The target is a DUF2487 family protein from Thermoflavimicrobium.

Target sequence: MGIMRLMDMNTTEWQQFAPYIDTLCIPISSFSLQEKQLNRLQAQRVEQITKRFEKKLMGRVLLLPPISYVGKDSSVFLSYLNEVMTDLSQLSFHYLILVIDGQYKYIEEVDLTHLSFMDSVVHMVPTIEAELDEAAKEEMIDQEIMKLYNKTLKIWQTNI

Starting binder: QSRRERISRGFREIFRQALQFARELEEEEEEEEEEEEEELEEKLLAFLERLFGRYFPGAPPAVREYLSKSFVGWVLQLLKENQ

Predicted complex (target, then binder):
Amino acid sequence: MGIMRLMDMNTTEWQQFAPYIDTLCIPISSFSLQEKQLNRLQAQRVEQITKRFEKKLMGRVLLLPPISYVGKDSSVFLSYLNEVMTDLSQLSFHYLILVIDGQYKYIEEVDLTHLSFMDSVVHMVPTIEAELDEAAKEEMIDQEIMKLYNKTLKIWQTNI
Amino acid sequence: QSRRERISRGFREIFRQALQFARELEEEEEEEEEEEEEELEEKLLAFLERLFGRYFPGAPPAVREYLSKSFVGWVLQLLKENQ
Repeated sequence: MGIMRLMDMNTTEWQQFAPYIDTLCIPISSFSLQEKQLNRLQAQRVEQITKRFEKKLMGRVLLLPPISYVGKDSSVFLSYLNEVMTDLSQLSFHYLILVIDGQYKYIEEVDLTHLSFMDSVVHMVPTIEAELDEAAKEEMIDQEIMKLYNKTLKIWQTNI
Repeated sequence: QSRRERISRGFREIFRQALQFARELEEEEEEEEEEEEEELEEKLLAFLERLFGRYFPGAPPAVREYLSKSFVGWVLQLLKENQ
């Protein structure tokens, strides 16, 4: 049995598992090409966290490709996200997990109450300082994965 | 009316019953001086496979086996976090 990621999964396995995949995970991250530099470190960390999170869960979750916005108008991005999530809420998924680069703090206040999801997680990933040593960075990533894992298990216990 | 609701109810019941079963196993293990964590996981897995058979009888065997194994990890983590 492989991983449950939209871009990577086997179609035949999907057909068998799809009725039991009730949770969407959407990474939200950004990059910059300012001065033609690859400013992508936080986006790579969000991707790493969500991929490891999905692998650790091993079921019920479909990981989507990330959504990104490099513009400066937060209301435009919030409107776009609302349209995307509204459309996705009309599919057969009960739970939504947003994993958001902490630089998008305004997204934490997104109103999900009008969507038909039974419950949701809005998880903000803090900026991991580039000057930390690699062991400290890896520890912070592992801590974010465990926080997200435990938050997911809590919403899956609906009515407990 | 909704397959979505039936699946959701099944998962919730499986969690509720598996958590209760695992708590009882931990209490019995402490009283009877049984200390094998691998035996706990095997008993929990067998219990989960029976629950999946009851709540999702139409699921292919590979799906039931996979999700039962995944639920072992989820239930044990929930027990640990609720200490």

All structures and binding effects described here are computational predictions, not measurements.

## Round 1: S8F + F71M

Binder S8, in helix 1, grazes target H94, Y95 and M118, while binder F71, in helix 3, grazes target R60. The S8F + F71M variant is predicted to bind more strongly and becomes the parent sequence. F8 packs against the residues that serine scarcely reaches, and M71 makes no lasting contact. Added packing at position 8 is a plausible cause, although the changes are not separated.

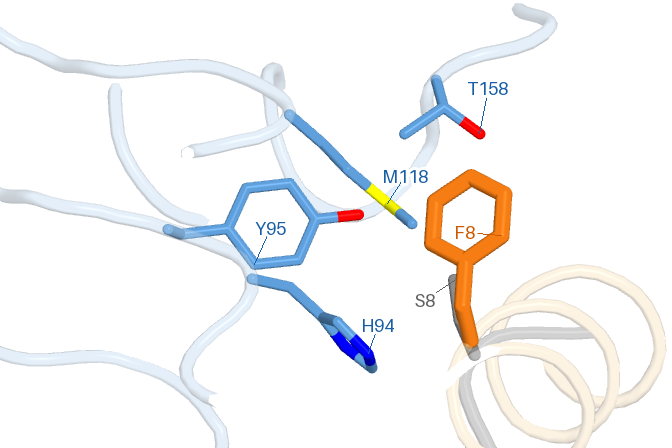
S8F beside target H94, Y95 and M118, with the old side chain gray, the new one orange and target residues blue. Only one of the repeated predictions is pictured each time, with dashes for its possible hydrogen bonds; the text goes by what most predictions agree on, which may be fewer bonds.

## Round 2: R4H + F11V

In helix 1, binder R4 hydrogen-bonds to target F93, H94 and S116, and binder F11 rests against target Y20 and R60. Predicted affinity after R4H + F11V is essentially unchanged, so the parent sequence stays. H4 trades the hydrogen bonds for packing against target S92, and V11 retains only faint contact. New packing by binder I7, F8 and F15 may compensate.

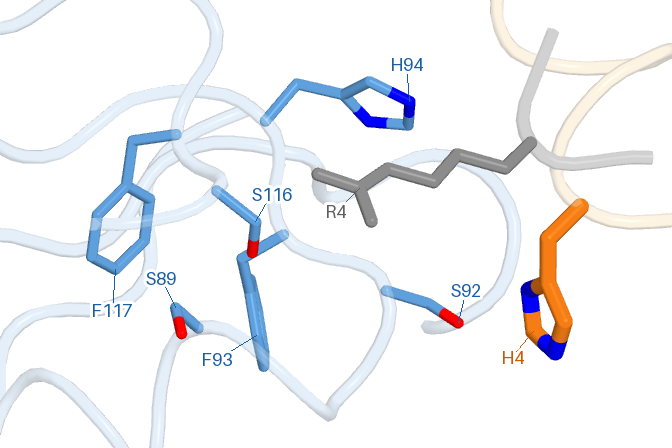
R4H near target S92, F93, H94 and S116.

## Round 3: F11Y + Q77W + L78V

Binder F11 contacts target Y20 and R60. In helix 3, binder Q77 lies against target Y149 and L153 and hydrogen-bonds to N150, while binder L78 meets target L153 and Q157. With these changes, the binder is predicted to bind worse, and they are dropped. Y11 gains a hydrogen bond to the target Y20 backbone and W77 keeps the bond to N150, but V78 only brushes Q157. Binder W74 also loses target G59 and Y149, suggesting that helix 3 sits less snugly.

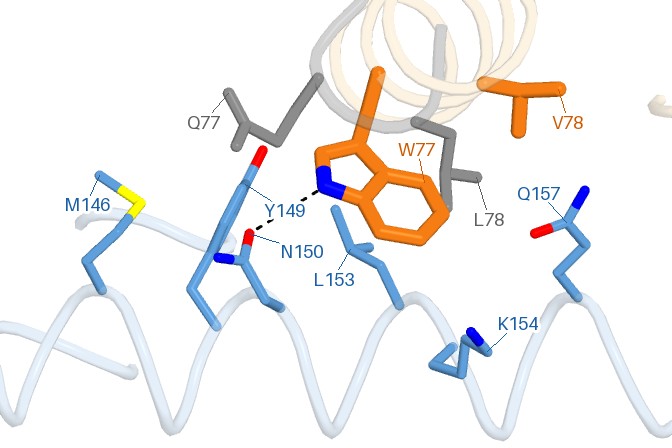
Q77W and L78V near target Y149, N150, L153, K154 and Q157.

## Round 4: L67S + W74L

In helix 3, binder L67 touches target Y20. Binder W74 nestles among target L57, G59, R60, Y149, L153 and W156, hydrogen-bonding to the L57 backbone. The variant is expected to bind far less strongly and is discarded. No reliable bound arrangement emerges. Both replacements remove nonpolar bulk, and leucine lacks tryptophan's ring NH donor, so either could be responsible.

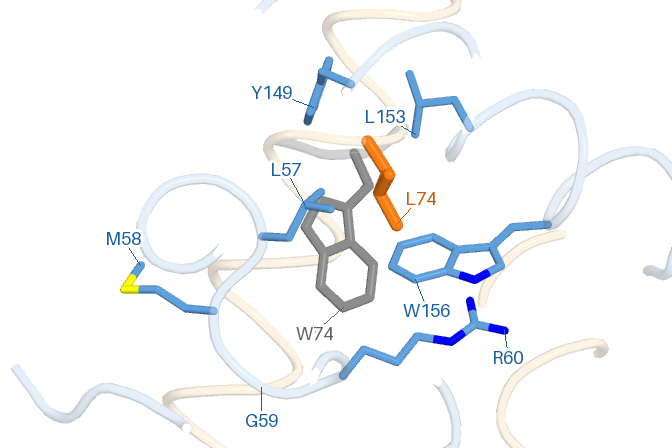
W74L with target L57, R60, Y149, L153 and W156.

## Round 5: F11Q + F15D

In helix 1, binder F11 contacts target Y20 and R60, and binder F15 leans on target W156. Computed affinity after F11Q + F15D is greatly reduced, and the parent sequence stands. Q11 still touches target R60 and D15 forms a salt bridge with it, but their contacts with Y20 and W156 disappear, as do hydrogen bonds from binder R4. The new charge pair apparently cannot offset these losses.

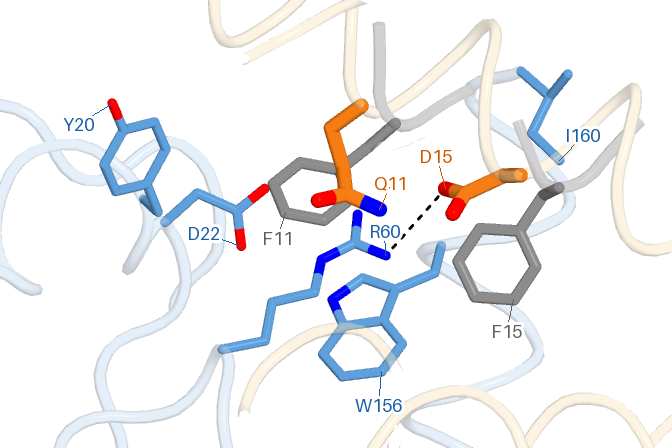
F11Q and F15D near target Y20, R60, W156 and I160.

## Round 6: R12H + A59V + L67I

Binder R12, in helix 1, touches target N159. Binder A59, in a loop, and L67 both meet target Y20, with A59 adding a backbone hydrogen bond. The modelled binder ends up binding about as well as before, and the changes are not kept. H12 contacts target I160, V59 keeps Y20 without the hydrogen bond, and I67 reaches target F17, Y20 and G59. The surface around Y20 seems to tolerate similar nonpolar side chains.

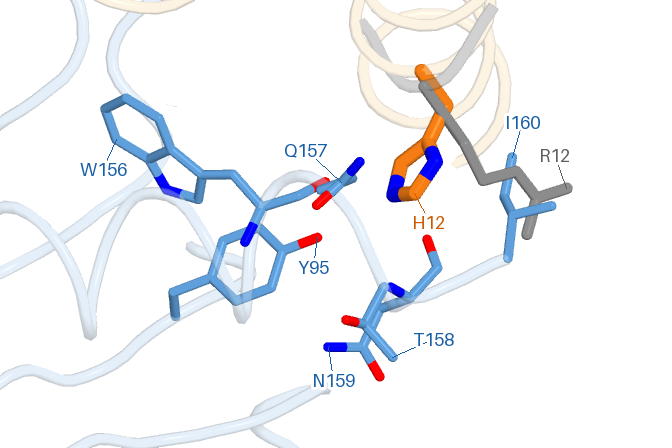
R12H near target Y95, N159 and I160.

## Round 7: L19I + A62V

Binder L19, in helix 1, grazes target Q157, while binder A62, in helix 3, has no persistent contact. The L19I + A62V variant is predicted to bind more strongly and becomes the parent sequence. I19 remains marginal, V62 brushes target Q16 and F17, and binder P60 now packs against Q16. Some hydrogen bonds are lost elsewhere, so the contacts do not clearly explain the gain.

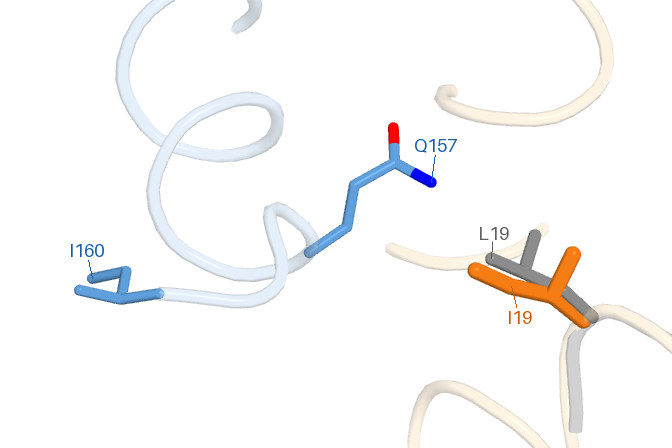
L19I near target Q157 and I160.

## Round 8: R4F + P60Q + L67K

Binder R4 hydrogen-bonds to target F93 and H94, the binder's loop residue P60 touches target Q16, and binder L67 touches target Y20. Predicted affinity falls sharply, and the changes are rejected. The variant cannot be placed on the target with confidence. Burying lysine's charge at position 67 is one possible cause, but the other changes may contribute.

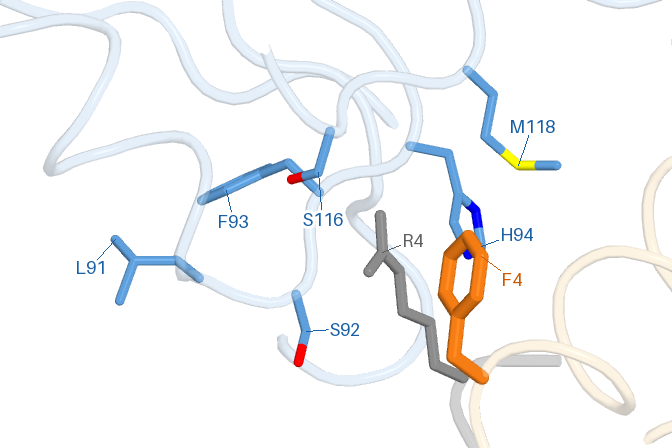
R4F, overlaid on the parent sequence's pose, near target S92, F93, H94 and S116.

## Round 9: F8M + V62A

Binder F8 packs against target H94 and M118, and binder V62 lightly touches target Q16 and F17. With F8M + V62A, the binder is expected to bind worse, so the parent sequence stays. M8 keeps the same partners, whereas A62 loses contact. The loss could reflect a poorer fit of flexible methionine, the reversal of A62V, or both.

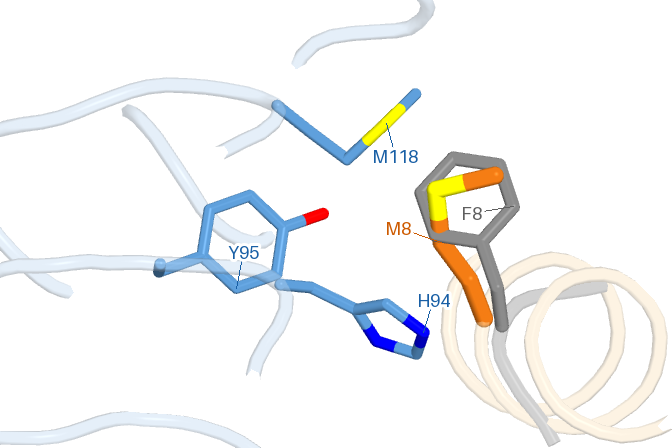
F8M near target H94, Y95 and M118.

## Round 10: F8L + F56K + Q77I

Binder F8 meets target H94 and M118, and binder F56, in a loop, rests on target Y20. Binder Q77 contacts target Y149 and L153 and hydrogen-bonds to N150. The variant is predicted to bind much less strongly and is set aside. No dependable complex is obtained. Isoleucine cannot supply the side-chain bond to N150, and lysine puts a charge in place of a ring beside Y20, but neither explanation is isolated.

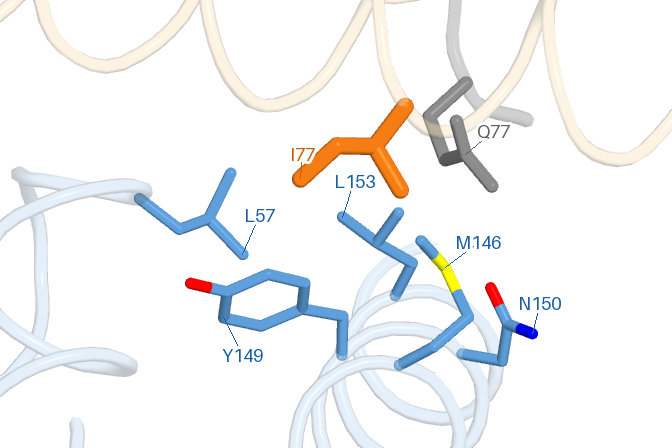
Q77I with target Y149, N150 and L153.

## Round 11: R3V + R12Y

In helix 1, binder R3 touches target P19, and binder R12 grazes target N159 and I160. Computed affinity after R3V + R12Y is about the same, and the parent sequence is retained. V3 loses contact, while Y12 packs against N159. Neither arginine appears essential in this background.

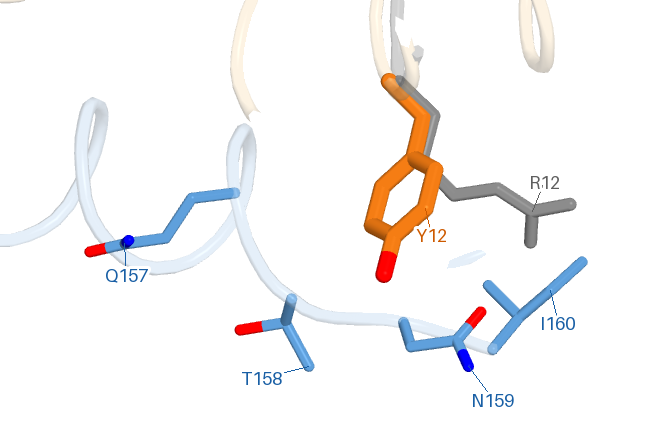
R12Y near target Q157, T158, N159 and I160.

## Round 12: F8Y + Y66W + L78F

Binder F8 contacts target H94 and M118, and binder L78 contacts target L153 and Q157. In helix 3, binder Y66 lies against target M1, F17 and M58, hydrogen-bonding to the M58 backbone. The modelled binder ends up binding worse, and the changes are dropped. Y8 adds target Y95, W66 exchanges target M1 for M4 and G59, and F78 keeps its partners. However, binder W74 loses target L57 and Y149, so the larger side chains may be displacing it.

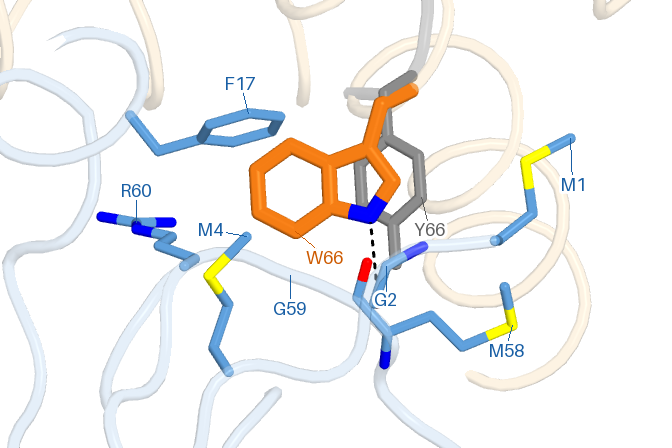
Y66W near target M1, M4, F17, M58 and G59.

## Round 13: F8D + A46V + Y66V

Binder F8 packs against target H94 and M118, and binder Y66 against target M1, F17 and M58. Binder A46, in helix 2, has no stable target contact. This variant is expected to bind more strongly and becomes the parent sequence.

D8 keeps the packing and adds a salt bridge to target R60 and a hydrogen bond to target Y95, despite the like charge of target D22 nearby. Binder R12 gains hydrogen bonds to target Y95 and the backbone around I155 and W156. V66 retains F17 and M58, and V46 stays off the interface. The polar network may help, as may reduced bulk at position 66, but no single change can be credited.

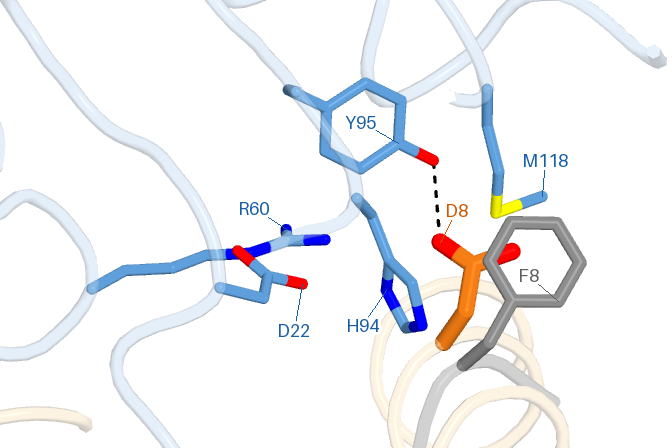
F8D near target D22, R60, H94, Y95 and M118.

## Round 14: D8F + E36Q + S70T

Binder D8 makes polar contacts with target R60 and Y95, and the binder's loop residue E36 has no lasting target contact. Binder S70, in helix 3, hydrogen-bonds to the target M58 backbone. Predicted affinity is roughly unchanged, so the parent sequence stays. F8 packs against target H94, M118, N159 and I160, while binder R12 loses hydrogen bonds. T70 keeps its bond and adds packing against target L57 and M58. Packing may substitute for the polar network, which cautions against attributing the previous gain to D8 alone.

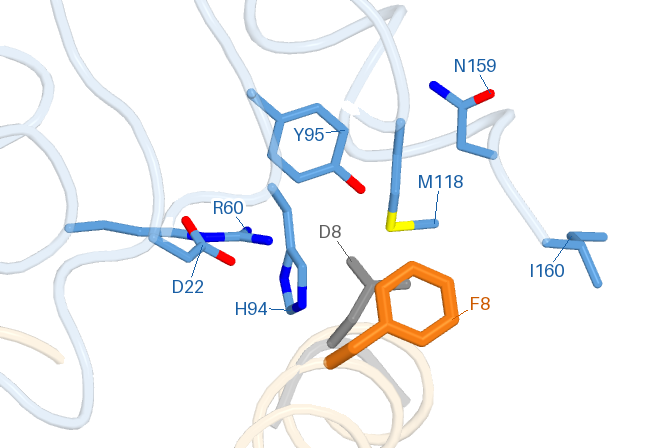
D8F near target R60, H94, M118, N159 and I160.

## Round 15: R4N + F15H + W74Y

Binder R4 hydrogen-bonds to target F93 and H94, and binder F15 touches target W156 and Q157. Binder W74 sits among target L57, R60, Y149, L153 and W156, bonding to the K56 backbone. With these changes, the binder is predicted to bind far worse, and they are discarded. N4 bonds to target S92 instead, H15 loses W156, and Y74 loses R60 and the K56 bond. As in rounds 4 and 5, smaller side chains around target W156 are a likely cause, though they are never tested alone.

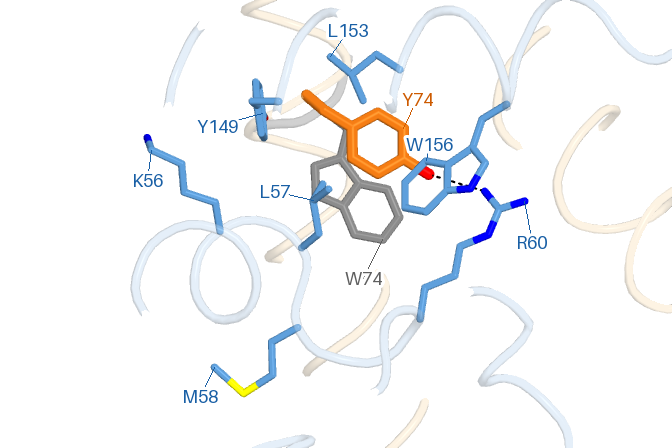
W74Y near target K56, L57, R60, Y149, L153 and W156.

## Final design

The best design comes from round 13 and is predicted to bind far better than the start, with a confidently modelled interface. It carries S8D + L19I + A46V + A62V + Y66V + F71M.

Final binder: QSRRERIDRGFREIFRQAIQFARELEEEEEEEEEEEEEELEEKLLVFLERLFGRYFPGAPPVVREVLSKSMVGWVLQLLKENQ

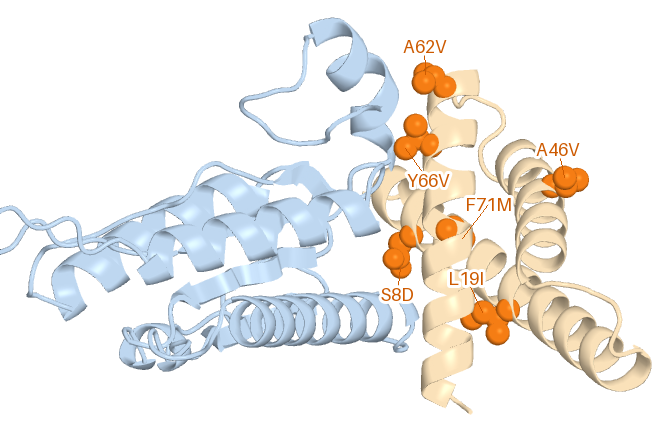
The final complex, with the target pale blue, the binder pale orange and side chains that differ from the start as orange spheres.

The predictions favor large aromatic side chains at binder W74 and F15, around target W156. Nearby, they favor leucine at binder position 78 against target L153, and a hydrogen-bonding glutamine at 77 for target N150. Target Y20 appears to prefer nonpolar partners such as binder F56 and L67, with isoleucine tolerated at 67.

Binder position 8 accepts either phenylalanine against target H94 and M118, or aspartate that also engages target R60 and Y95, alongside hydrogen bonds from binder R12. Valine suffices at 66, and serine or threonine at 70 bonds to the target backbone.

The predictions disfavor variants that shrink binder positions 15 or 74, put lysine or serine in place of the large nonpolar partners of target Y20, or enlarge 66 and 78 together. Because every round combines changes, these preferences remain inferences.